Changing a minibinder against hydroxymyristoyl-ACP dehydratase

The starting design is an 88-residue minibinder that lays its first strand alongside a target strand and rests two helices on the neighboring, largely hydrophobic surface. The target is hydroxymyristoyl-ACP dehydratase from Geobacteraceae.

Target sequence: MESIFQPEPLVHSDPSEYLPHRNPFLFIDRVTSRDPGSGATGIKCVTYEPGGFLQVFLLEAMAQLGGIAAATQKGEGGFLASIDHAEFRREVRAGDCLIVSVRIIKSFGRLFLVEGEASVEGEQVATARLTLGVGKA

Starting design: GVMTMEMRTYIDEDGYVIIKVRVRDEDGEVRSARLRMPESLATGALFTIIPIMAAYYLLQGRGKDYEIDISEEDLEFLILAVAAALSQ

Modelled complex:
């Protein structure tokens, strides 16, 4: 069985240049609303590219939106400290325009309990309860 | 069906970051992983990517339960795997 996790090594490349979180537009195309300390909503329209958009990538999208909702300073971002529960109700398909939203349930200093969801035309694709940290990347 | 996922992180007594991931697939099969990495590899972004890639790996049916110590070399492979998945 061939392993898809062992591609050829990259030459002369900074590994951080290939991480999706370095470019938030890979997980969220646009933030459509932000209510500081309370929540944020964004849109991800999935392209017709090889590899697609895995449904578990929605957790990173929710973490980014949570960081946007919680952060009060430029350069702060959210990172995922725990996943209390996440459910993925269907696969993400090329052509989907996902509405992703999070709301902050509680905060404890730099830790934030958030609830997130993602939907396509009202159909729920994913839900999660996450604990996020907010800090400088 | 419905796939579910849970994850927790903590720091052990030696300063290593521990990430425990549990995934239930659409058939109800539960798989889990324990990832251990040096604190020097622990950035907010890397925490998010590593649990997601562990869940992705588990969903491909690669083993039932496993423990992995993450070295700098392993991190490079995970970064390349994410890049490859996004470019394919």
């Amino acid at each position: 069985m061939e392993s898809i996790f062992q591609p050829e090594p990259l030459v002369h490349s900074d590994p951080s240049e290939y991480l999706p979180h370095r470019n938030p537009f890979l997980f969220i195309d646009r933030v459509t609303s932000r209510d500081p300390g309370s929540g944020a909503t964004g849109i991800k329209c999935v392209t017709y590219e090889p590899g697609g958009f895995l449904q578990v990538f929605l957790l990173e999208a929710m973490a980014q939106l949570g960081g946007i909702a919680a952060a009060t300073q430029k350069g702060e971002g959210g990172f995922l400290a725990s996943i209390d529960h996440a459910e993925f109700r269907r696969e993400v398909r090329a052509g989907d325009c996902l509405i992703v939203s999070v709301r902050i349930i509680k905060s404890f200093g730099r830790l934030f309990l958030v609830e997130g969801e993602a939907s396509v035309e009202g159909e729920q694709v994913a839900t999660a309860r996450l604990t996020l940290g907010v800090g400088k990347a | 069906g419905v796939m579910t996922m849970e994850m927790r992180t903590y720091i052990d007594e030696d300063g290593y970051v521990i990430i425990k991931v549990r995934v239930r697939d659409e058939d109800g099969e539960v798989r889990s992983a324990r990832l251990r990495m040096p604190e020097s590899l622990a950035t907010g972004a890397l925490f998010t990517i590593i649990p997601i890639m562990a869940a992705y790996y588990l969903l491909q049916g690669r083993g039932k339960d496993y423990e992995i110590d993450i070295s700098e070399e392993d991190l490079e492979f995970l970064i390349l795997a994410v890049a490859a998945a996004l470019s394919q």

Binder M3, M5 and M7 form backbone hydrogen bonds with target F88, A86 and I83. The binder's second helix covers target V56, F57, E60, F79 and L80, while its third reaches target P20 and F57.

All structures and binding effects here come from calculation, not experiment. Each variant is built on, and compared with, the best design so far, called the reference. Changes are always in the binder.

Q: Binder I52 sits against target V56, F57 and E60. What does I52L do?

A: Predicted binding is about the same, so the reference stays. The binder shifts, and leucine trades target E60 for L59 while keeping V56 and F57. This hydrophobic patch seems to accept either shape.

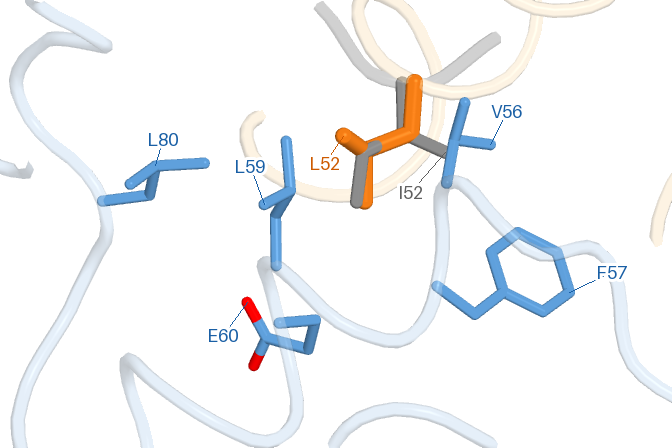
I52L near target V56, F57, L59 and E60, with the old side chain gray, the new one orange and target residues blue. Only one of the repeated predictions is pictured each time, with dashes for its possible hydrogen bonds; the text counts only contacts that most of the models share.

Q: Binder T4 touches target H85, and binder L59 only grazes target V56. How does T4L+L59Y fare?

A: Computed binding goes down, and the variant is dropped. The new leucine adds target E87, but the tyrosine finds no lasting partner. The binder moves and its I52 loses target F57, a possible cost that cannot be assigned to either change.

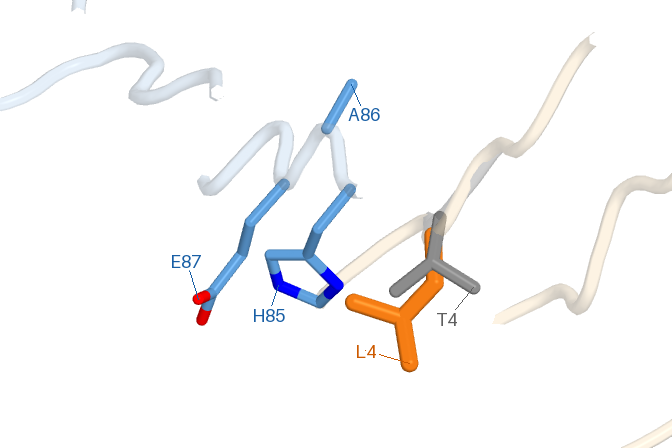
T4L beside target H85, A86 and E87.

Q: Binder I49 rests on target P20. What happens with I49V?

A: The calculation sees no real difference, and the reference stands. The shorter valine hardly reaches target P20, suggesting that this contact contributes little.

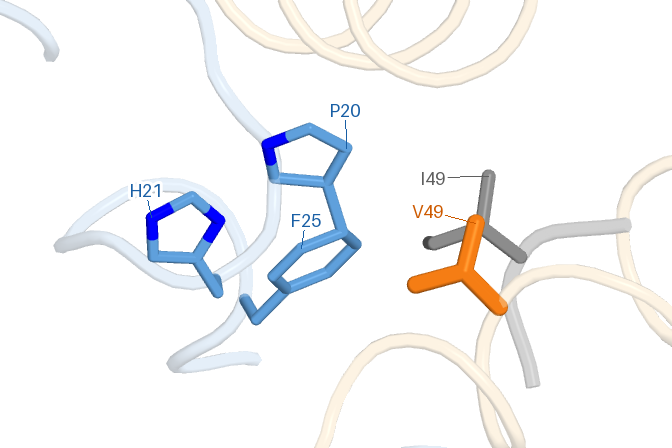
I49V with target P20, H21 and F25.

Q: Binder M7 lies along target L80 through I83, and binder F77 brushes target F5. What about M7F+F77L?

A: Predicted binding is far weaker, and the pair is discarded. No reliable bound arrangement emerges, so there are no new contacts to read. A rigid ring may fit poorly where flexible methionine lay, though F77L could also contribute.

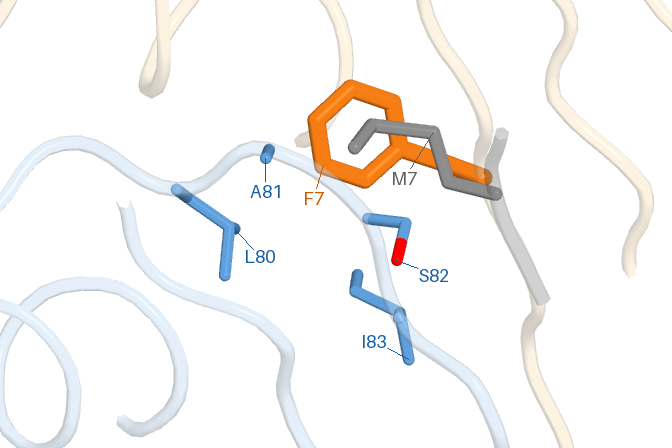
M7F by target L80, A81, S82 and I83.

Q: Binder M5 contacts target L59 and I83, while binder Y57 has no consistent partner. Does M5I+Y57K matter?

A: The predicted effect is roughly neutral, leaving the reference in place. In a shifted pose, isoleucine keeps the backbone bond to target A86 and leans on F88 instead, and the lysine makes no lasting contact. One hydrophobic contact may substitute for another here.

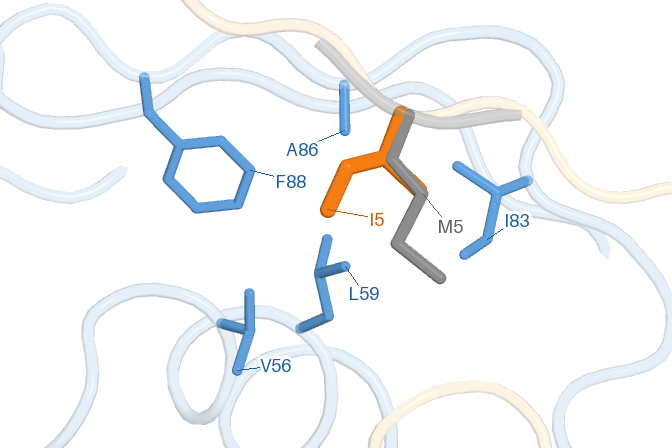
M5I among target L59, I83, A86 and F88.

Q: Binder I19, on the second strand, has no stable target contact, and binder A85, on the third helix, skims target G51. What comes of I19Q+A85V?

A: This is a better predicted binder and becomes the reference. Valine settles on target G52, while glutamine only brushes target L80. The binder repositions: its T9 packs against target A81, its T48 gains a backbone bond to target E60, and its I79 meets target F25. The new seating may explain the gain, but neither change is tested alone.

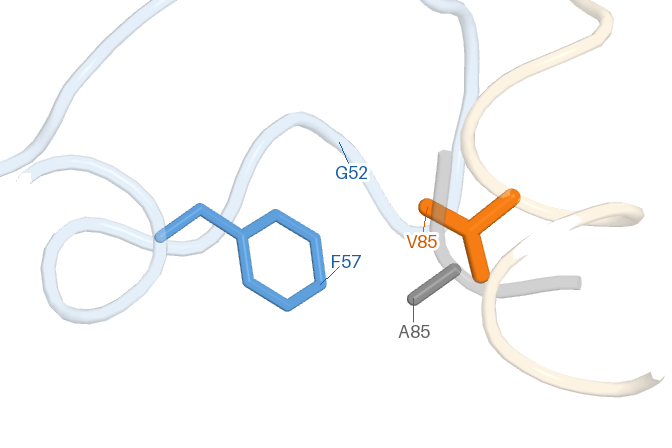
A85V near target G52 and F57, with the old binder laid onto the new pose.

Q: In the third helix, A83 touches target F25, and L86 contacts target P24, F27, Y48, F53 and F57. How does A83Q+L86M compare?

A: Computed binding holds level, and neither change is adopted. Glutamine adds target P24, while methionine keeps the same partners except Y48. Its flexible, nonpolar chain appears to suit the phenylalanine cluster much as leucine does.

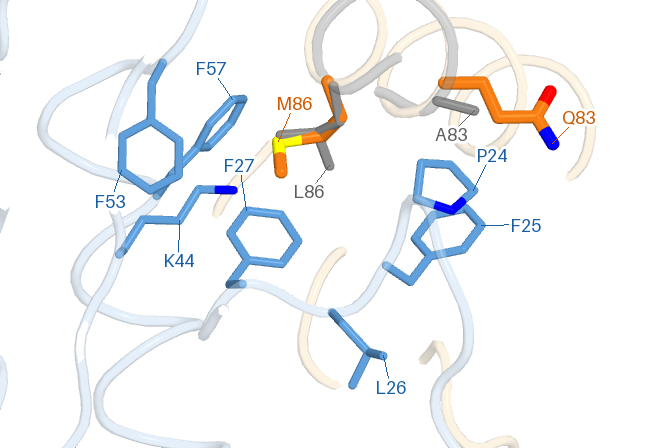
L86M and A83Q with target P24, F25, F27, F53 and F57.

Q: Binder T4 now touches target H85 and E87, and binder F47 contacts target E60, A63, G78 and F79. What does T4R+F47L bring?

A: The calculation disfavors it, so the reference remains. Arginine forms a salt bridge with target E87, but leucine retains only target F79. The pose moves, and binder T48 loses its hydrogen bonds to target E60. An exposed charge pair may be too little to offset those losses.

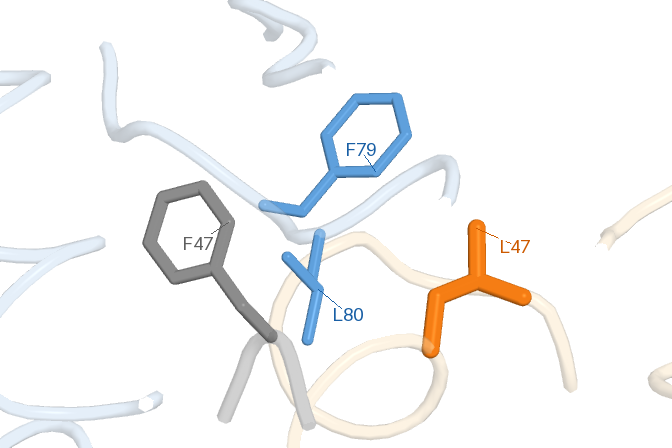
F47L near target F79 and L80, with the old binder laid onto the new pose.

Q: Binder M7 covers target L80, S82 and I83. What is the effect of M7E?

A: The predicted effect is strongly negative, and the change is rejected. Glutamate still hydrogen-bonds to the target I83 backbone, but gives up L80 and S82 as the binder shifts. It probably puts a charge where nonpolar packing is needed. Together with the M7F variant, this suggests a position sensitive to both chemistry and shape.

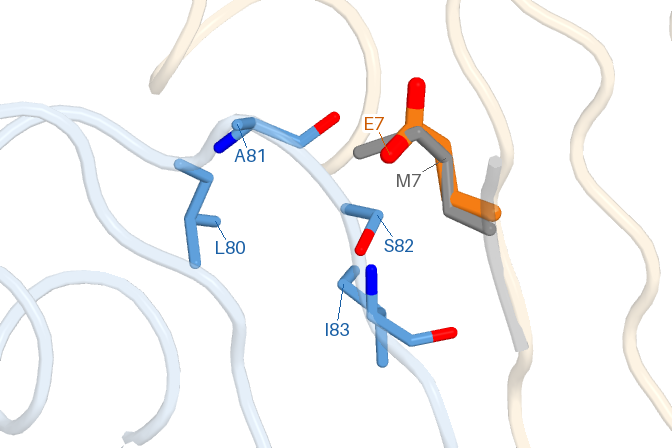
M7E alongside target L80, A81, S82 and I83.

Q: Binder M3 rests on target Q55 and F88, and binder P51 just reaches target L80. Where does M3R+P51I land?

A: Predicted binding is weaker, so the reference is unchanged. Arginine keeps target F88 and hydrogen-bonds to Q55, while isoleucine has no regular partner. As the pose shifts, binder T9 loses its backbone pairing with target A81. Either change might have loosened that end of the strand.

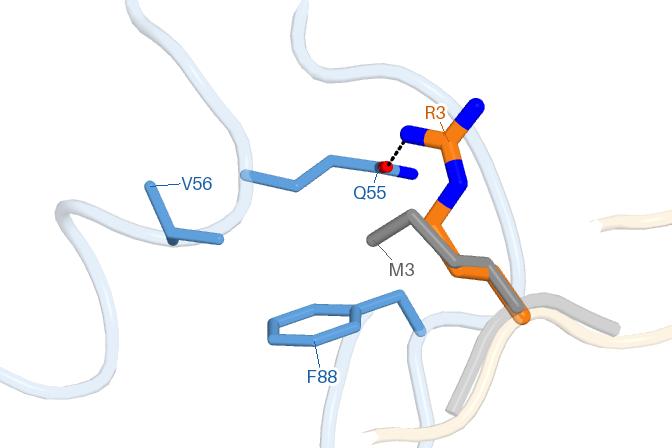
M3R with target Q55, V56 and F88.

Q: Binder R8 grazes target A81 and S82, binder F47 contacts target E60, A63, G78 and F79, and binder I52 touches target V56 and F57. What about R8F+F47Y+I52F?

A: It is a poorer predicted binder and is set aside. Position 8 remains marginal, tyrosine loses target E60 and A63, and the ring at 52 keeps only target F57. Larger side chains may keep the second helix from seating closely, though their effects cannot be separated.

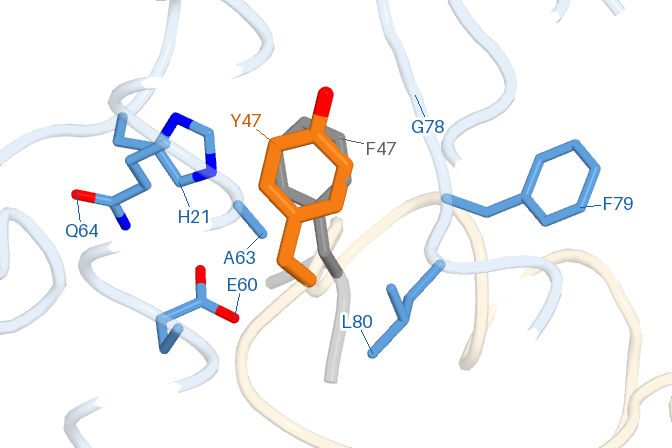
F47Y near target E60, A63, G78 and F79.

Q: Binder T48 hydrogen-bonds to target E60 and leans on target L80. What does T48N do?

A: Computed binding goes up, making this the new reference. Asparagine bonds to target E60 and to the backbone of G78 and L80, and it also packs against F79. Its amide can both donate and accept hydrogen bonds, which likely lets it bridge these polar groups. Nearby, binder I52 gains target L59 and E60.

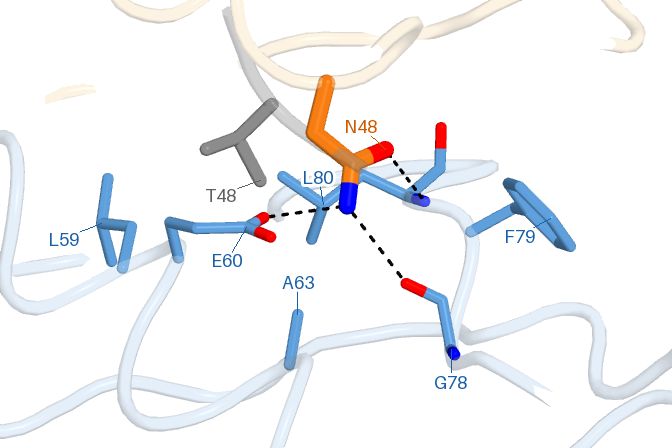
T48N among target E60, G78, F79 and L80.

Q: Binder P51 has no persistent contact, binder I52 spans target V56, F57, L59, E60 and L80, and binder L86 meets target P24, F27, F53 and F57. How does P51M+I52L+L86M perform?

A: The predicted effect is negative, and none of these changes is kept. Binder M51 reaches target L80 and I83, but position 52 loses target L80 and position 86 holds only target F25 and F27. The other changes appeared in neutral variants, and P51I also came in a disfavored one, so losing the proline is a suspect, though an unproven one.

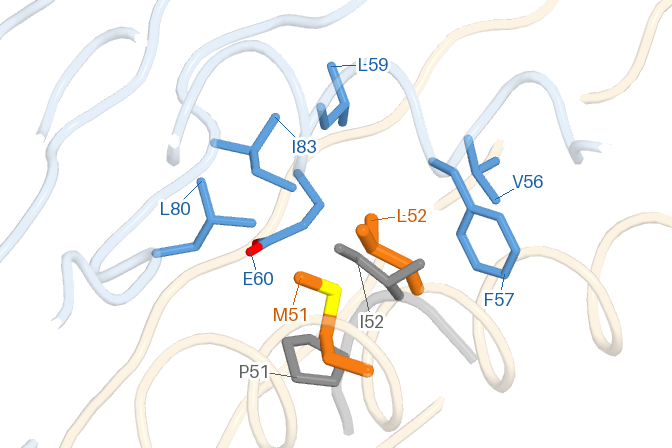
I52L and P51M with target V56, F57, L59, L80 and I83.

Q: Binder A45, in the loop before the second helix, forms a backbone hydrogen bond with target H21. Does A45L make a difference?

A: Predicted binding is essentially unchanged, and the reference stays. Leucine touches target P20, H21 and A137, but the hydrogen bond is gone. The gain and loss may cancel.

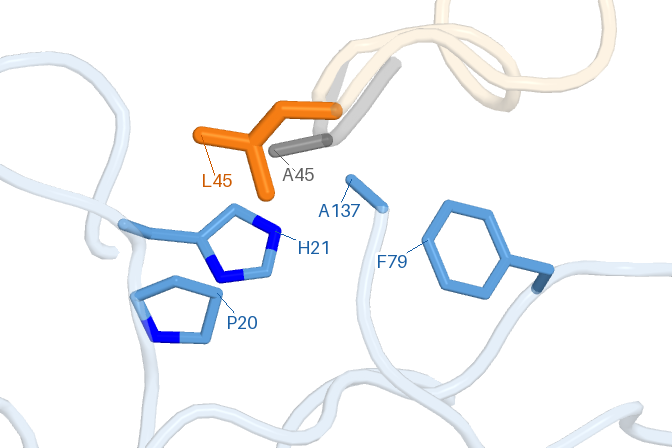
A45L beside target P20, H21 and A137.

Q: Binder M5 touches target L59 and I83, and binder N48 links target E60, G78 and L80. What happens with M5V+N48W?

A: The variant is disfavored by the calculation and goes no further. Valine swaps target I83 for F88. Tryptophan spreads across a wide surface, including target L19, H21, A63 and Q64, and bonds to the F79 backbone. Asparagine's hydrogen bonds disappear, however, and may be worth more than the added coverage.

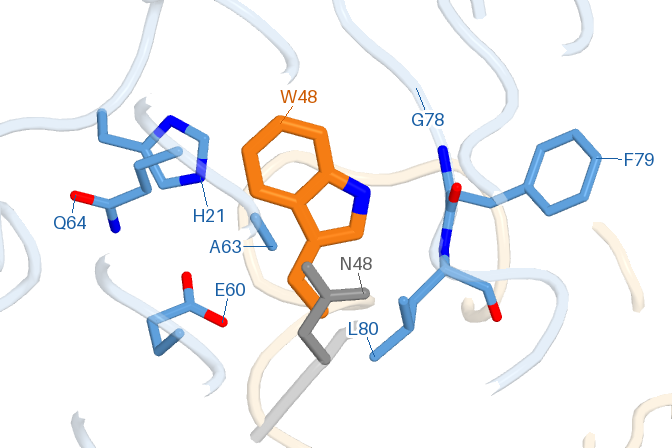
N48W with target H21, E60, A63, Q64 and F79.

Q: Binder E6 hydrogen-bonds to target H85, while binder N48 bonds to target E60, G78 and L80. And E6D+N48W?

A: Computed binding drops sharply, so the reference holds. The shorter aspartate loses target H85. Tryptophan bonds to the target G78 backbone but leaves E60. Both tryptophan variants lose ground, which points toward position 48, and the missing histidine bond may deepen the loss here.

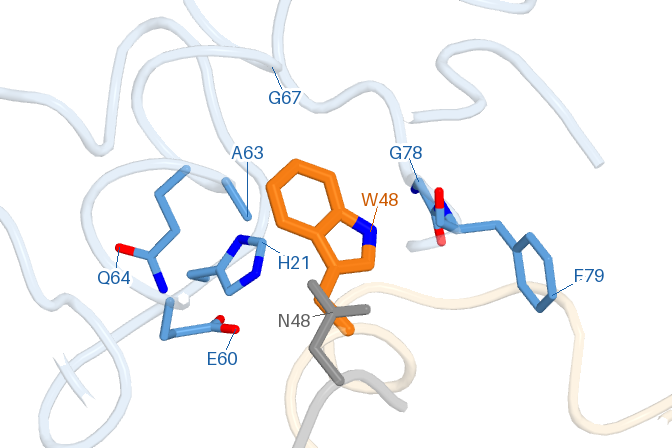
N48W near target H21, A63, Q64, G78 and F79.

Q: Binder A45 bonds to target H21, binder I52 sits on the patch around target V56, and binder L86 meets the target's phenylalanine cluster. What does A45E+I52S+L86I give?

A: Predicted binding is weaker, and the set is not carried forward. Glutamate forms a salt bridge with target R22, but serine keeps only target V56 and isoleucine only target F57. Lost hydrophobic packing plausibly outweighs the new charge pair.

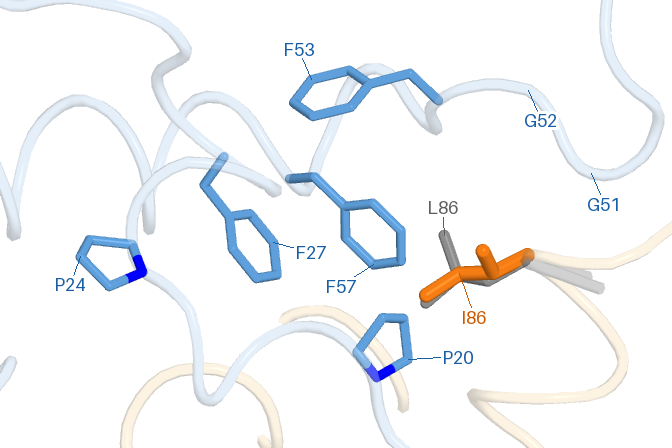
L86I with target P24, F27, F53 and F57.

Q: Binder A45 bonds to target H21, binder L46 touches target F25, and binder L86 contacts target P24, F27, F53 and F57. How does A45P+L46E+L86M fare?

A: The calculation favors it, and it becomes the reference. Proline keeps the backbone bond to target H21 and also packs against it. Glutamate still touches target F25, and methionine holds target F27, F53 and F57. Proline may steady the entry to the helix, but the contacts change little and do not reveal which change helps.

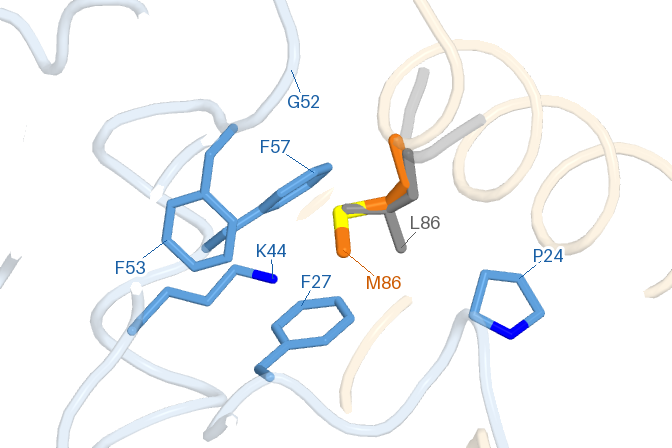
L86M among target P24, F27, F53 and F57.

Q: In this reference, binder I52 contacts target V56, F57, L59, E60 and L80. What does I52L do here?

A: Computed binding stays about level, so isoleucine remains. Leucine keeps target V56, L59 and E60 but lets go of F57 and L80. As before, the site seems tolerant of this similarly sized hydrophobic side chain.

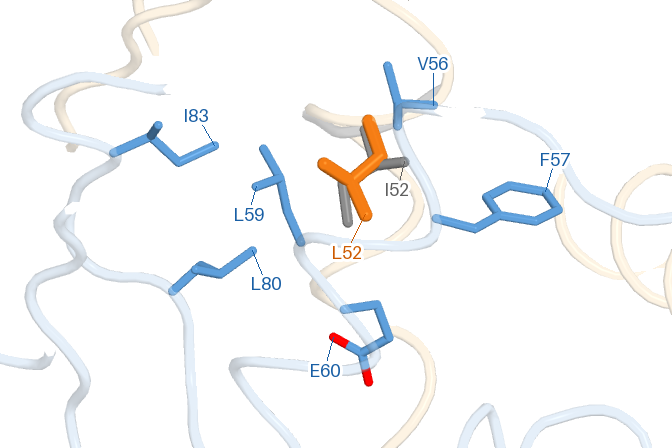
I52L with target V56, F57, L59, E60 and L80.

The best design overall carries I19Q+A45P+L46E+T48N+A85V+L86M. Its predicted binding is far stronger than that of the start, and its interface is modelled with confidence.

Final design: GVMTMEMRTYIDEDGYVIQKVRVRDEDGEVRSARLRMPESLATGPEFNIIPIMAAYYLLQGRGKDYEIDISEEDLEFLILAVAAVMSQ

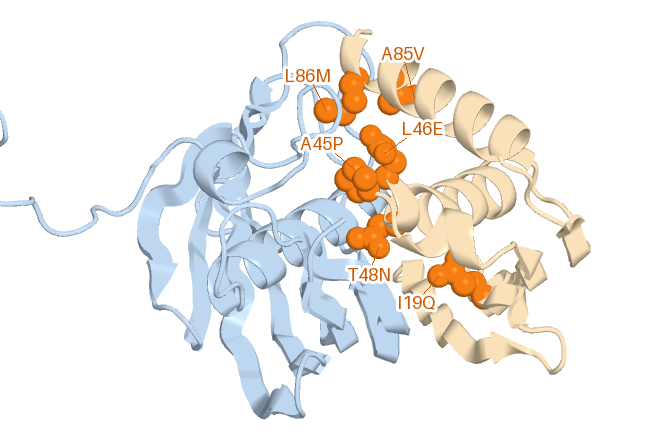
The whole final complex, with the target pale blue, the binder pale orange and side chains that differ from the start shown as orange spheres.

For this target, the predictions favor a binder strand that pairs with target A81, I83, A86 and F88 through binder positions 9, 7, 5 and 3. They prefer methionine at 7, appear to allow another aliphatic side chain at 5, and retain glutamate at 6 facing target H85.

On the binder's helices, they favor asparagine at 48 to link target E60 with the G78 and L80 backbone, and isoleucine or leucine at 52 against target V56 and L59. Leucine or methionine at 86 suits target F27, F53 and F57. The best model also has proline at 45 and 51, phenylalanine at 47 and valine at 85, though none of these is tested in isolation.

The clearest thing to avoid is glutamate at binder position 7. Variants with a large ring at 7, 48 or 52, or serine at 52, are also disfavored, always alongside other changes. The calculation does not reward extra coverage or new salt bridges when they come with the loss of close packing and well-placed hydrogen bonds.